# Recognizing a Mixed Nonpolar and Basic Surface on HPr

A site on the phosphocarrier protein HPr places exposed methionines, alanines and a leucine alongside lysines and an arginine. The chemical problem is to cover the nonpolar groups without stripping water from the neighboring charges and leaving them unpaired. Here a helical minibinder of 94 residues is varied against that surface.

Target sequence: MITGKRLKYKIKKERAQKRRVTIMKKFNYVITDEVGIHARPASLLVKEVKKYASKVTIEANGKSADASKLMAVMSLGVKNGAEVTVSVEGEDEETACAEIEEFFKANL

Starting binder: DEEDERSFRDLFRSIGSIEIIFEIELEALIELHELKKSGKLTPMFERIFNAMQNVLIEMYGKEMIDRFKEYMKEALPGGPSEEEFKELVEEFLN

Here is the predicted structure of the unmutated complex.
């Protein structure tokens, strides 16, 4: 009885972990750009994101935005030194996540 | 505010293509519409959007920007087709 409940919980937990690993990639990044995510870097980011089929989401300051939307990204209010979490989910998520992380390092 | 306006001015001058600049304006108008419809419009978005509009008005004149906005208002929520958008932008170039 107790063993059965523990086994059920264990299987459920393992499924949840596997699903997140196989359907989403993410990274954290601390912004080094002196001004933060302003119009020019935001426009370049949107252009980079639109290369991929995956959905890209940026979370910062307790808010989230579709990274393909210029105004939404700018409305996050991300400044120098802020930490963002970037989530990438889709058929090309592995490649997109890697390339977008390199974009942040090179431009933000 | 003045920082946001400077940022958009620098961006739009670096682009130099009225078609690309108006594609950005179209996307912003679609976002604004969706946020108003969903009740999720924030003061931050409005300030940034207004800064963008001010720069566009500075560059192209209030009449052109108002005509574009009015046309897009009738085409929302999906916006114009690519062909309709190109025709509108070409009309503004002449």
């Amino acid at each position: 009885m107790i063993t059965g409940k523990r086994l059920k919980y264990k299987i459920k937990k393992e499924r949840a972990q596997k699903r997140r690993v196989t359907i989403m990639k993410k990274f954290n990044y601390v912004i080094t750009d002196e001004v933060g995510i302003h119009a020019r870097p935001a426009s370049l980011l949107v252009k980079e994101v639109k290369k991929y089929a995956s959905k890209v989401t940026i979370e910062a300051n307790g808010k989230s935005a579709d990274a393909s939307k210029l105004m939404a990204v700018m409305s996050l209010g991300v400044k120098n030194g802020a930490e963002v979490t970037v989530s990438v989910e889709g058929e090309d998520e592995e490649t997109a996540c890697a390339e977008i992380e390199e974009f942040f390092k090179a431009n933000l | 505010d003045e920082e946001d306006e400077r940022s958009f001015r620098d961006l739009f001058r670096s682009i130099g293509s009225i078609e690309i600049i108006f594609e950005i304006e179209l996307e912003a108008l679609i976002e604004l519409h969706e946020l108003k419809k969903s009740g999720k419009l924030t003061p931050m978005f409005e300030r940034i959007f207004n800064a963008m509009q001010n720069v566009l008005i500075e560059m192209y004149g209030k009449e052109m920007i108002d005509r574009f906005k009015e046309y897009m208002k009738e085409a929302l929520p999906g916006g114009p087709s690519e062909e309709e958008f190109k025709e509108l932008v070409e009309e503004f170039l002449n």

All structures and effects on binding described here come from computation, not experiment. Each round makes one change to the baseline, the best design up to that point.

## Helix 2 and the target lysines

In round 1, I20→E is predicted to bind far better than the starting design and becomes the baseline. The isoleucine, on binder helix 2, has no lasting contact with HPr, whereas the glutamate forms a salt bridge with target K47. Binder E27 also gains a bridge to target K50, while binder F49 loses contact with target M71. An acid plausibly suits this lysine-bearing surface better than an unpartnered hydrocarbon does.

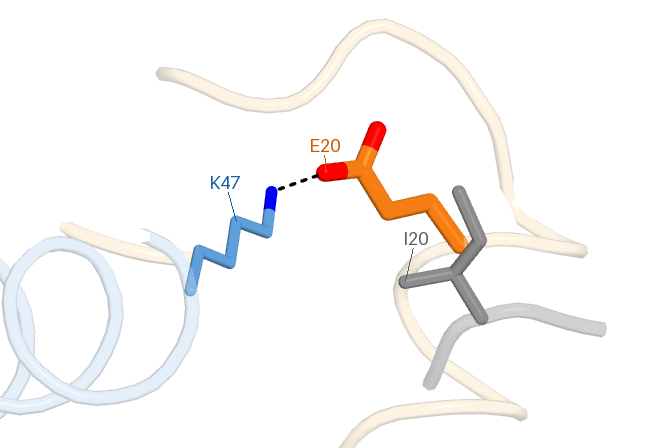
The I20→E change beside target K47, with the old side chain in gray, the new one in orange and target residues in blue. Here and below, any dashes link polar atoms that lie close in one sampled model; the text goes by what most predictions agree on, which may be fewer bonds.

In round 2, the binder with E27→D matches the baseline in predicted binding, and E27 stays. The shorter acid on helix 2 still reaches target K50. Elsewhere, binder F45 and F49 pick up target A72 and M71, respectively, as binder A28 loses M71, with no net benefit.

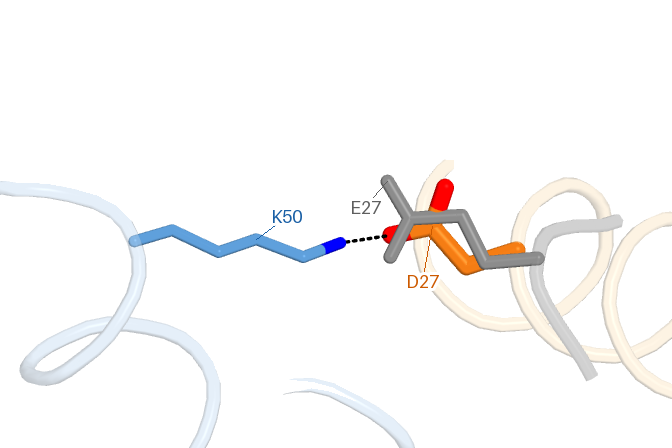
The E27→D change beside target K50.

## Around the target methionines and R40

Introduce A28→M in round 3, and the prediction is no appreciable shift in binding, so alanine is kept. This helix 2 alanine rests against target M71, and methionine reaches target L70 as well. Touching more of the nonpolar surface does not by itself make a better design.

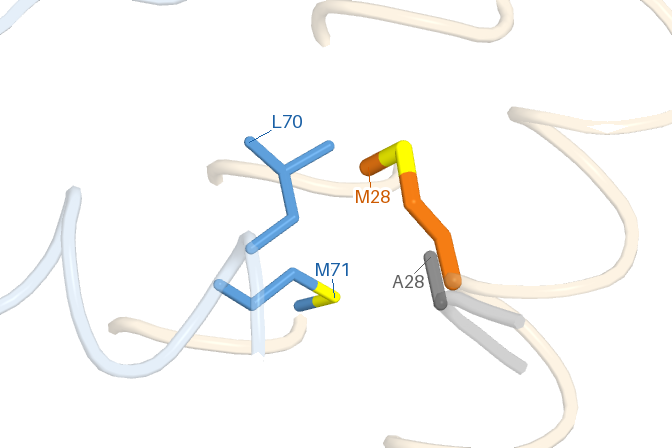
The A28→M change with target L70 and M71.

The computed verdict on I48→R, in round 4, is greatly reduced binding, and the change is dropped. From binder helix 3, isoleucine lies across target M71, M74 and S75. Arginine keeps only M74 and brings its positive charge near target K79. Target M71 also trades its contact with binder A28 for one with binder F8. Lost nonpolar packing and charge repulsion probably both contribute, though this round cannot separate them.

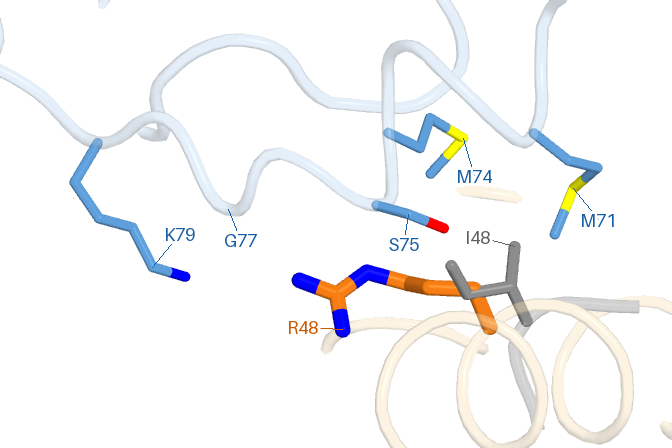
The I48→R change with target M71, M74, S75 and K79.

In terms of predicted binding, the S14→Y variant of round 5 is essentially unchanged, and serine remains. On binder helix 1, serine only grazes target R40, while the tyrosine ring lies against target R40 and L44. The added surface may be too exposed to repay the cost of holding a large side chain in place.

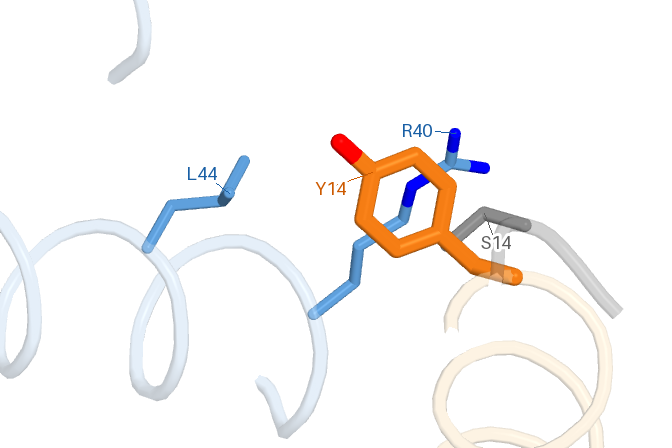
The S14→Y change with target R40 and L44.

Carrying A28→L in round 6, the binder is expected to attach less firmly, so the baseline stands. Leucine adds target L70 to alanine's contact with M71, just as methionine does, and the contacts alone therefore cannot explain the decline. Shape may be the reason: a branched leucine has fewer ways to fit a confined space than a flexible methionine or a small alanine.

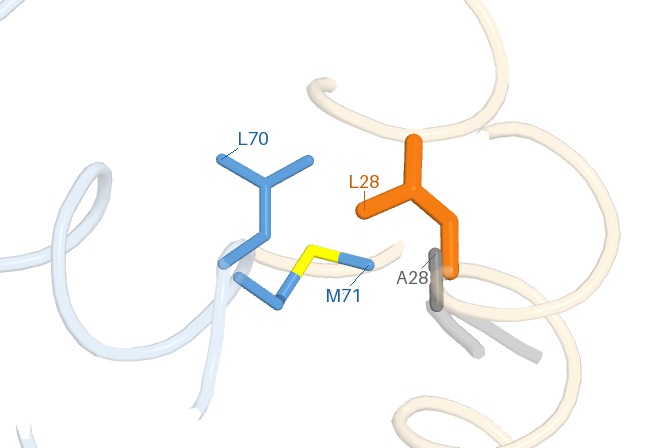
The A28→L change with target L70 and M71.

In round 7, D4→L gives better predicted binding than the baseline and is carried forward. Both side chains, near the start of binder helix 1, merely brush target M74. The contact differences lie elsewhere: binder F45 gains target A72, and binder F49 regains target M71 as binder A28 loses it. Similar shifts bring no benefit in round 2, so a likelier explanation is that leucine is easier than a charged group to accommodate beside a methionine.

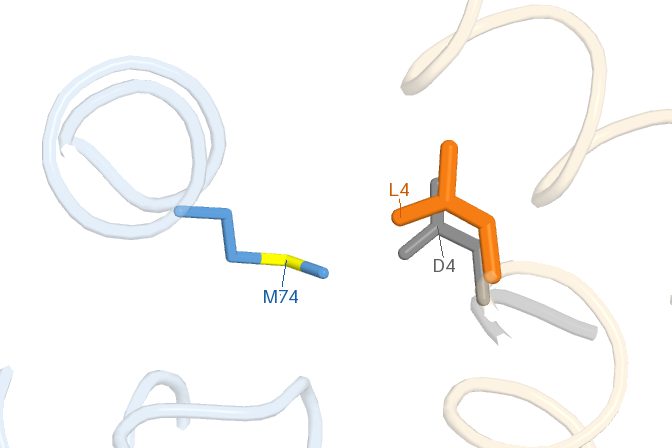
The D4→L change beside target M74.

## Opposite target K47 and K50

The binder with E27→D, tested in round 8 with L4 now present, is predicted to perform on a par with the baseline. Either acid pairs with target K50, whose long, flexible side chain can presumably absorb the difference in reach. Glutamate is retained.

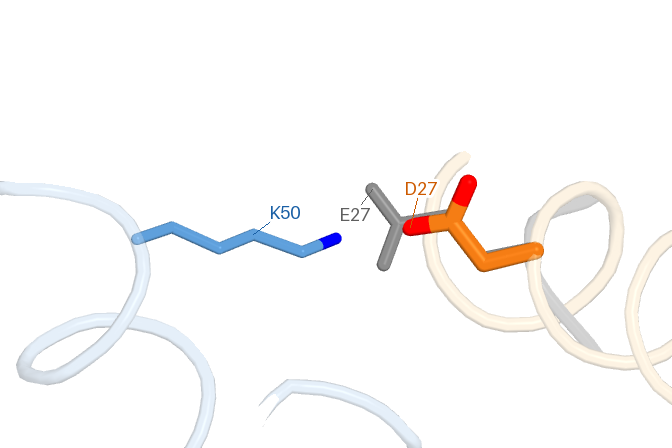
The E27→D change, with target K50 drawn alongside.

Introduce F85→K in round 9, and the result is a predicted improvement in binding and a new baseline. The phenylalanine on binder helix 5 has no persistent target contact. The lysine sits near target K50, a meeting of like charges that would normally be unfavorable. However, binder E82 now forms a salt bridge with K50, while binder E3 loses its bridge to target K79. The benefit may be indirect, arising from how E82 is presented, but these mixed contacts do not settle the cause.

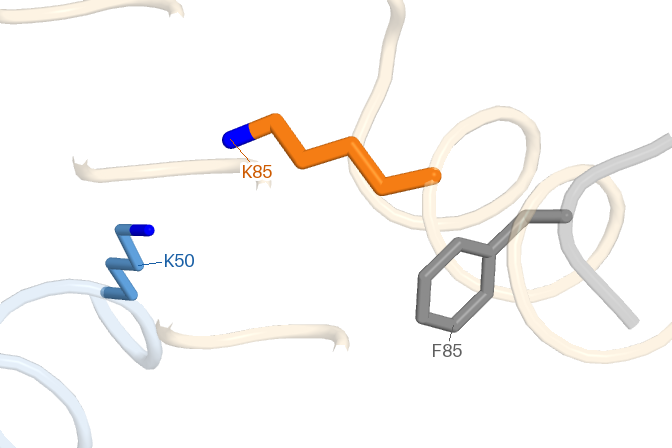
The F85→K change near target K50, with the old binder superimposed on the new pose.

For E20→D in round 10, the modelled verdict is unchanged binding, and E20 stays. Aspartate loses the salt bridge to target K47 and finds no other stable partner. This qualifies round 1, because the bridge itself appears dispensable in this baseline. What the two acids share, a negative charge near the target's lysines in place of a nonpolar isoleucine, may matter more than direct pairing.

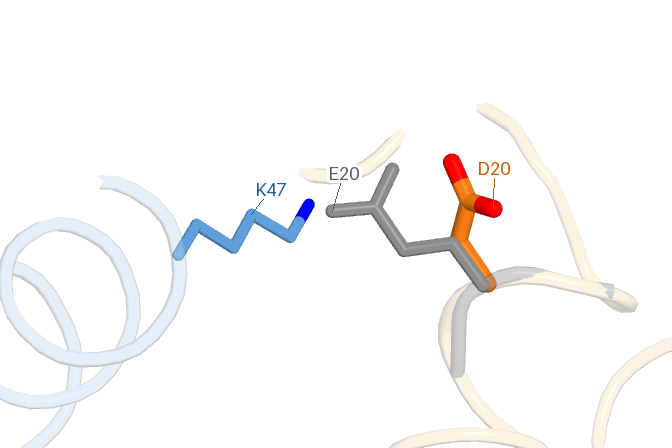
The E20→D change beside target K47.

## Helices 2 and 3 and the surrounding scaffold

As for binding, the F49→Y variant of round 11 is predicted to be level with the baseline and is not adopted. Both rings extend from binder helix 3 to target M71. The added hydroxyl seems neither to disturb that packing nor to supply anything useful.

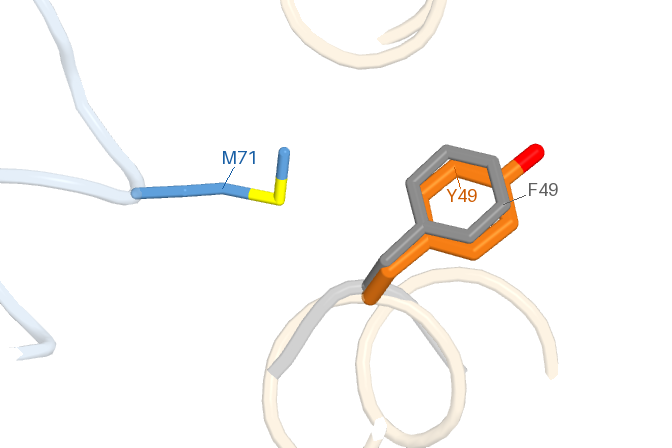
The F49→Y change beside target M71.

Carrying E27→D in round 12, the binder is expected to hold the target about as firmly as before, and E27 again remains. The salt bridge to target K50 survives shortening even now that binder E82 shares that lysine.

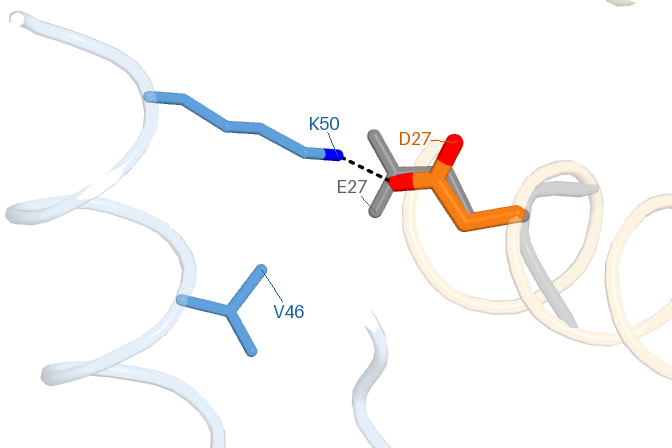
The E27→D change with target V46 and K50.

Set against the baseline in round 13, E27→S is equivalent in predicted binding and is not kept. Serine gives up the salt bridge and makes only glancing contact with target K50. Neither length nor charge appears essential at binder position 27 in this setting, perhaps because binder E82 offers the lysine another partner.

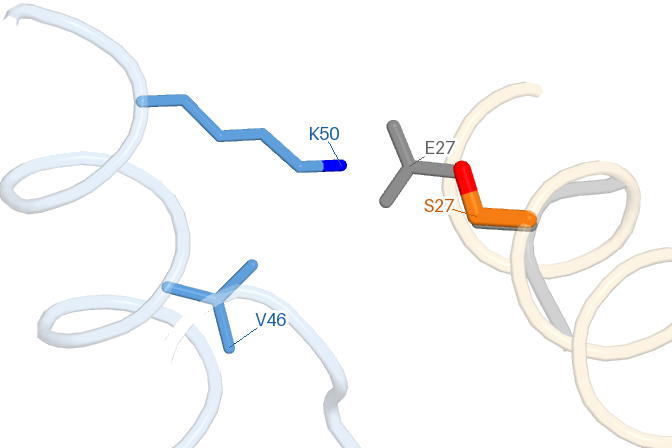
The E27→S change with target V46 and K50.

In round 14, the binder with E90→R equals the baseline in computed binding, so glutamate stays. Neither residue at this helix 5 position makes sustained contact with HPr, which probably explains why even a charge reversal is tolerated.

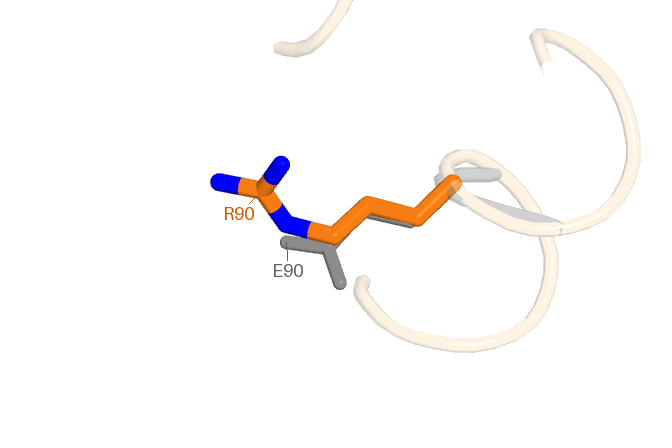
The E90→R change, with no target residue near enough to be drawn.

Introduce F49→V in round 15, and predicted binding declines, so phenylalanine is retained. Valine still touches target M71, but the packing of helix 3 changes around it: binder F45 loses target A72 and S75, and binder I48 loses M71. Binder F8, A28 and M52 gain contact with that methionine without making up the loss. Since tyrosine is tolerated here, a large ring may help hold the neighboring side chains in position.

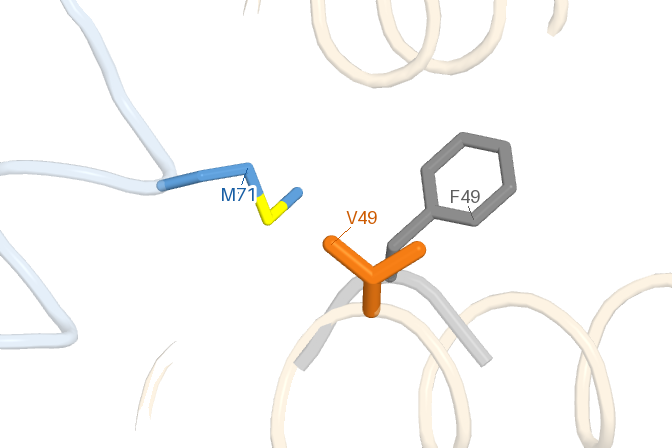
The F49→V change beside target M71.

The verdict on M64→R in round 16 is weaker predicted binding, and methionine stays. Neither side chain, on binder helix 4, steadily engages the target. Even so, binder E82 loses its salt bridge to target K50, and binder K85 is no longer close to that lysine. Arginine may disturb the binder's internal packing and thereby shift helix 5.

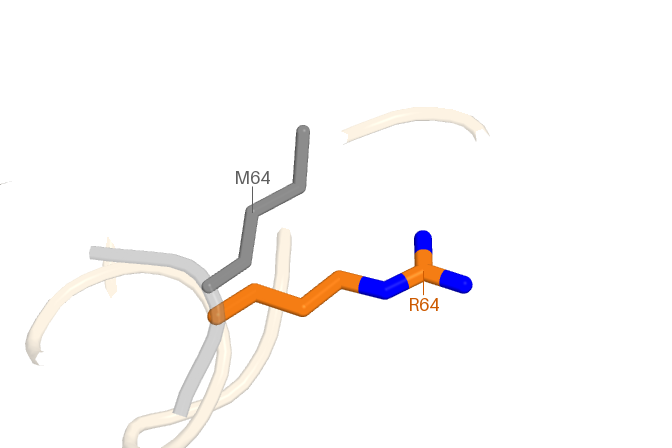
The M64→R change, with no target residue close enough to show.

## Beside target S43 and R40

In modelled binding, the I24→L variant of round 17 is about the same as the baseline, which is kept. Isoleucine on binder helix 2 lightly touches target S43 and L70, and leucine skims only S43. Exchanging similar hydrocarbons at so marginal a contact apparently matters little.

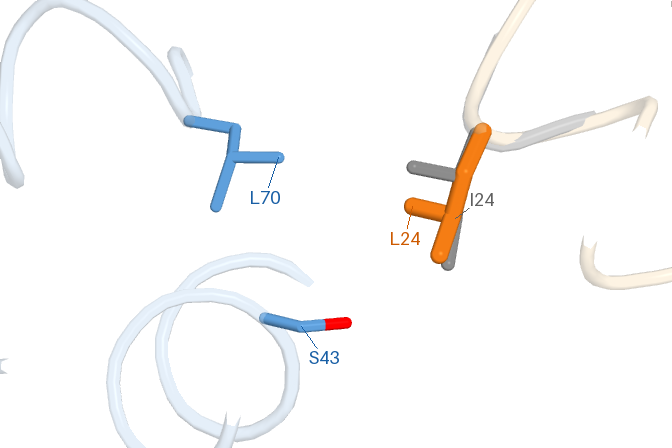
The I24→L change with target S43 and L70.

Carrying D10→N in round 18, the binder is predicted to attach with roughly equal firmness, and aspartate remains. The neutral amide on helix 1 loses the salt bridge to target R40 and makes no lasting contact in its place. An exposed ion pair can yield little net energy because water solvates the separate charges well, and that may apply here.

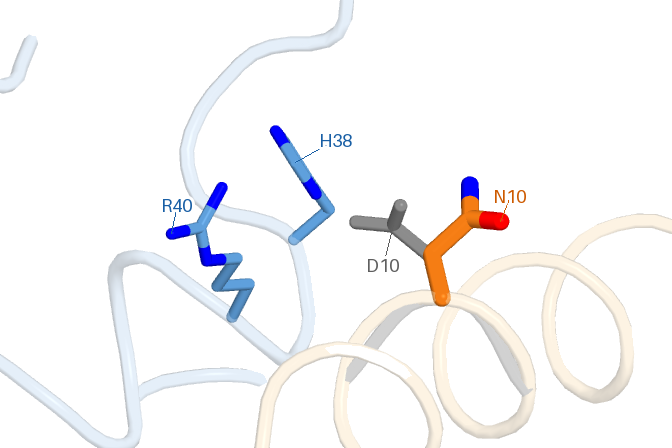
The D10→N change with target H38 and R40.

## The interface as a whole

The best design of the series is the baseline from round 9. It combines D4→L, I20→E and F85→K, and is predicted to bind far better than the start.

Final binder: DEELERSFRDLFRSIGSIEEIFEIELEALIELHELKKSGKLTPMFERIFNAMQNVLIEMYGKEMIDRFKEYMKEALPGGPSEEEKKELVEEFLN

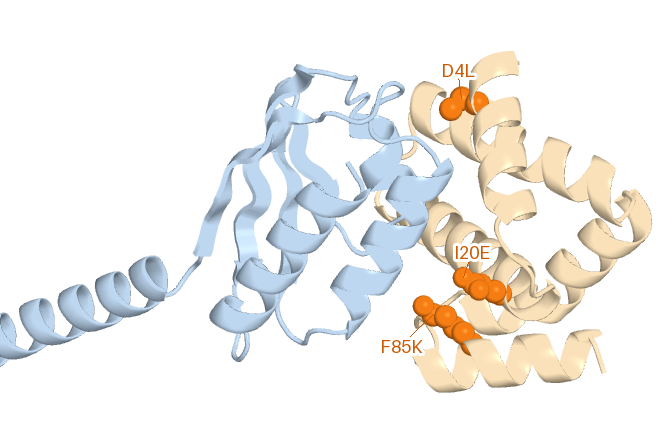
The final complex, with the target in pale blue, the binder in pale orange and the side chains that differ from the start as orange spheres.

The predictions favor a well-fitted nonpolar cover for target M71, A72, M74 and S75, supplied by binder F8, M44, F45, I48 and F49. Binder position 48 favors nonpolar isoleucine over arginine, and position 49 favors an aromatic ring. Alanine suffices at position 28, where methionine also fits, and leucine is preferred to aspartate at position 4. In the model, binder S7 hydrogen-bonds to the backbone of target A39, binder E31 does so to that of target L70, M71 and A72, and binder L11 covers target A39, R40 and S43. No round tests these positions, or binder F8, M44 and F45.

Facing the target's lysines, the predictions favor an acid of either length at binder position 20, and lysine over phenylalanine at position 85, where the gain accompanies pairing of binder E82 with target K50. The salt bridges from binder positions 10, 20 and 27 can each be lost singly at little predicted cost, though their combined loss is untested.

The binder changes to avoid, by these predictions, are arginine at position 48 above all, followed by leucine at 28, valine at 49 and arginine at 64, which lowers computed binding without any steady contact of its own with the target.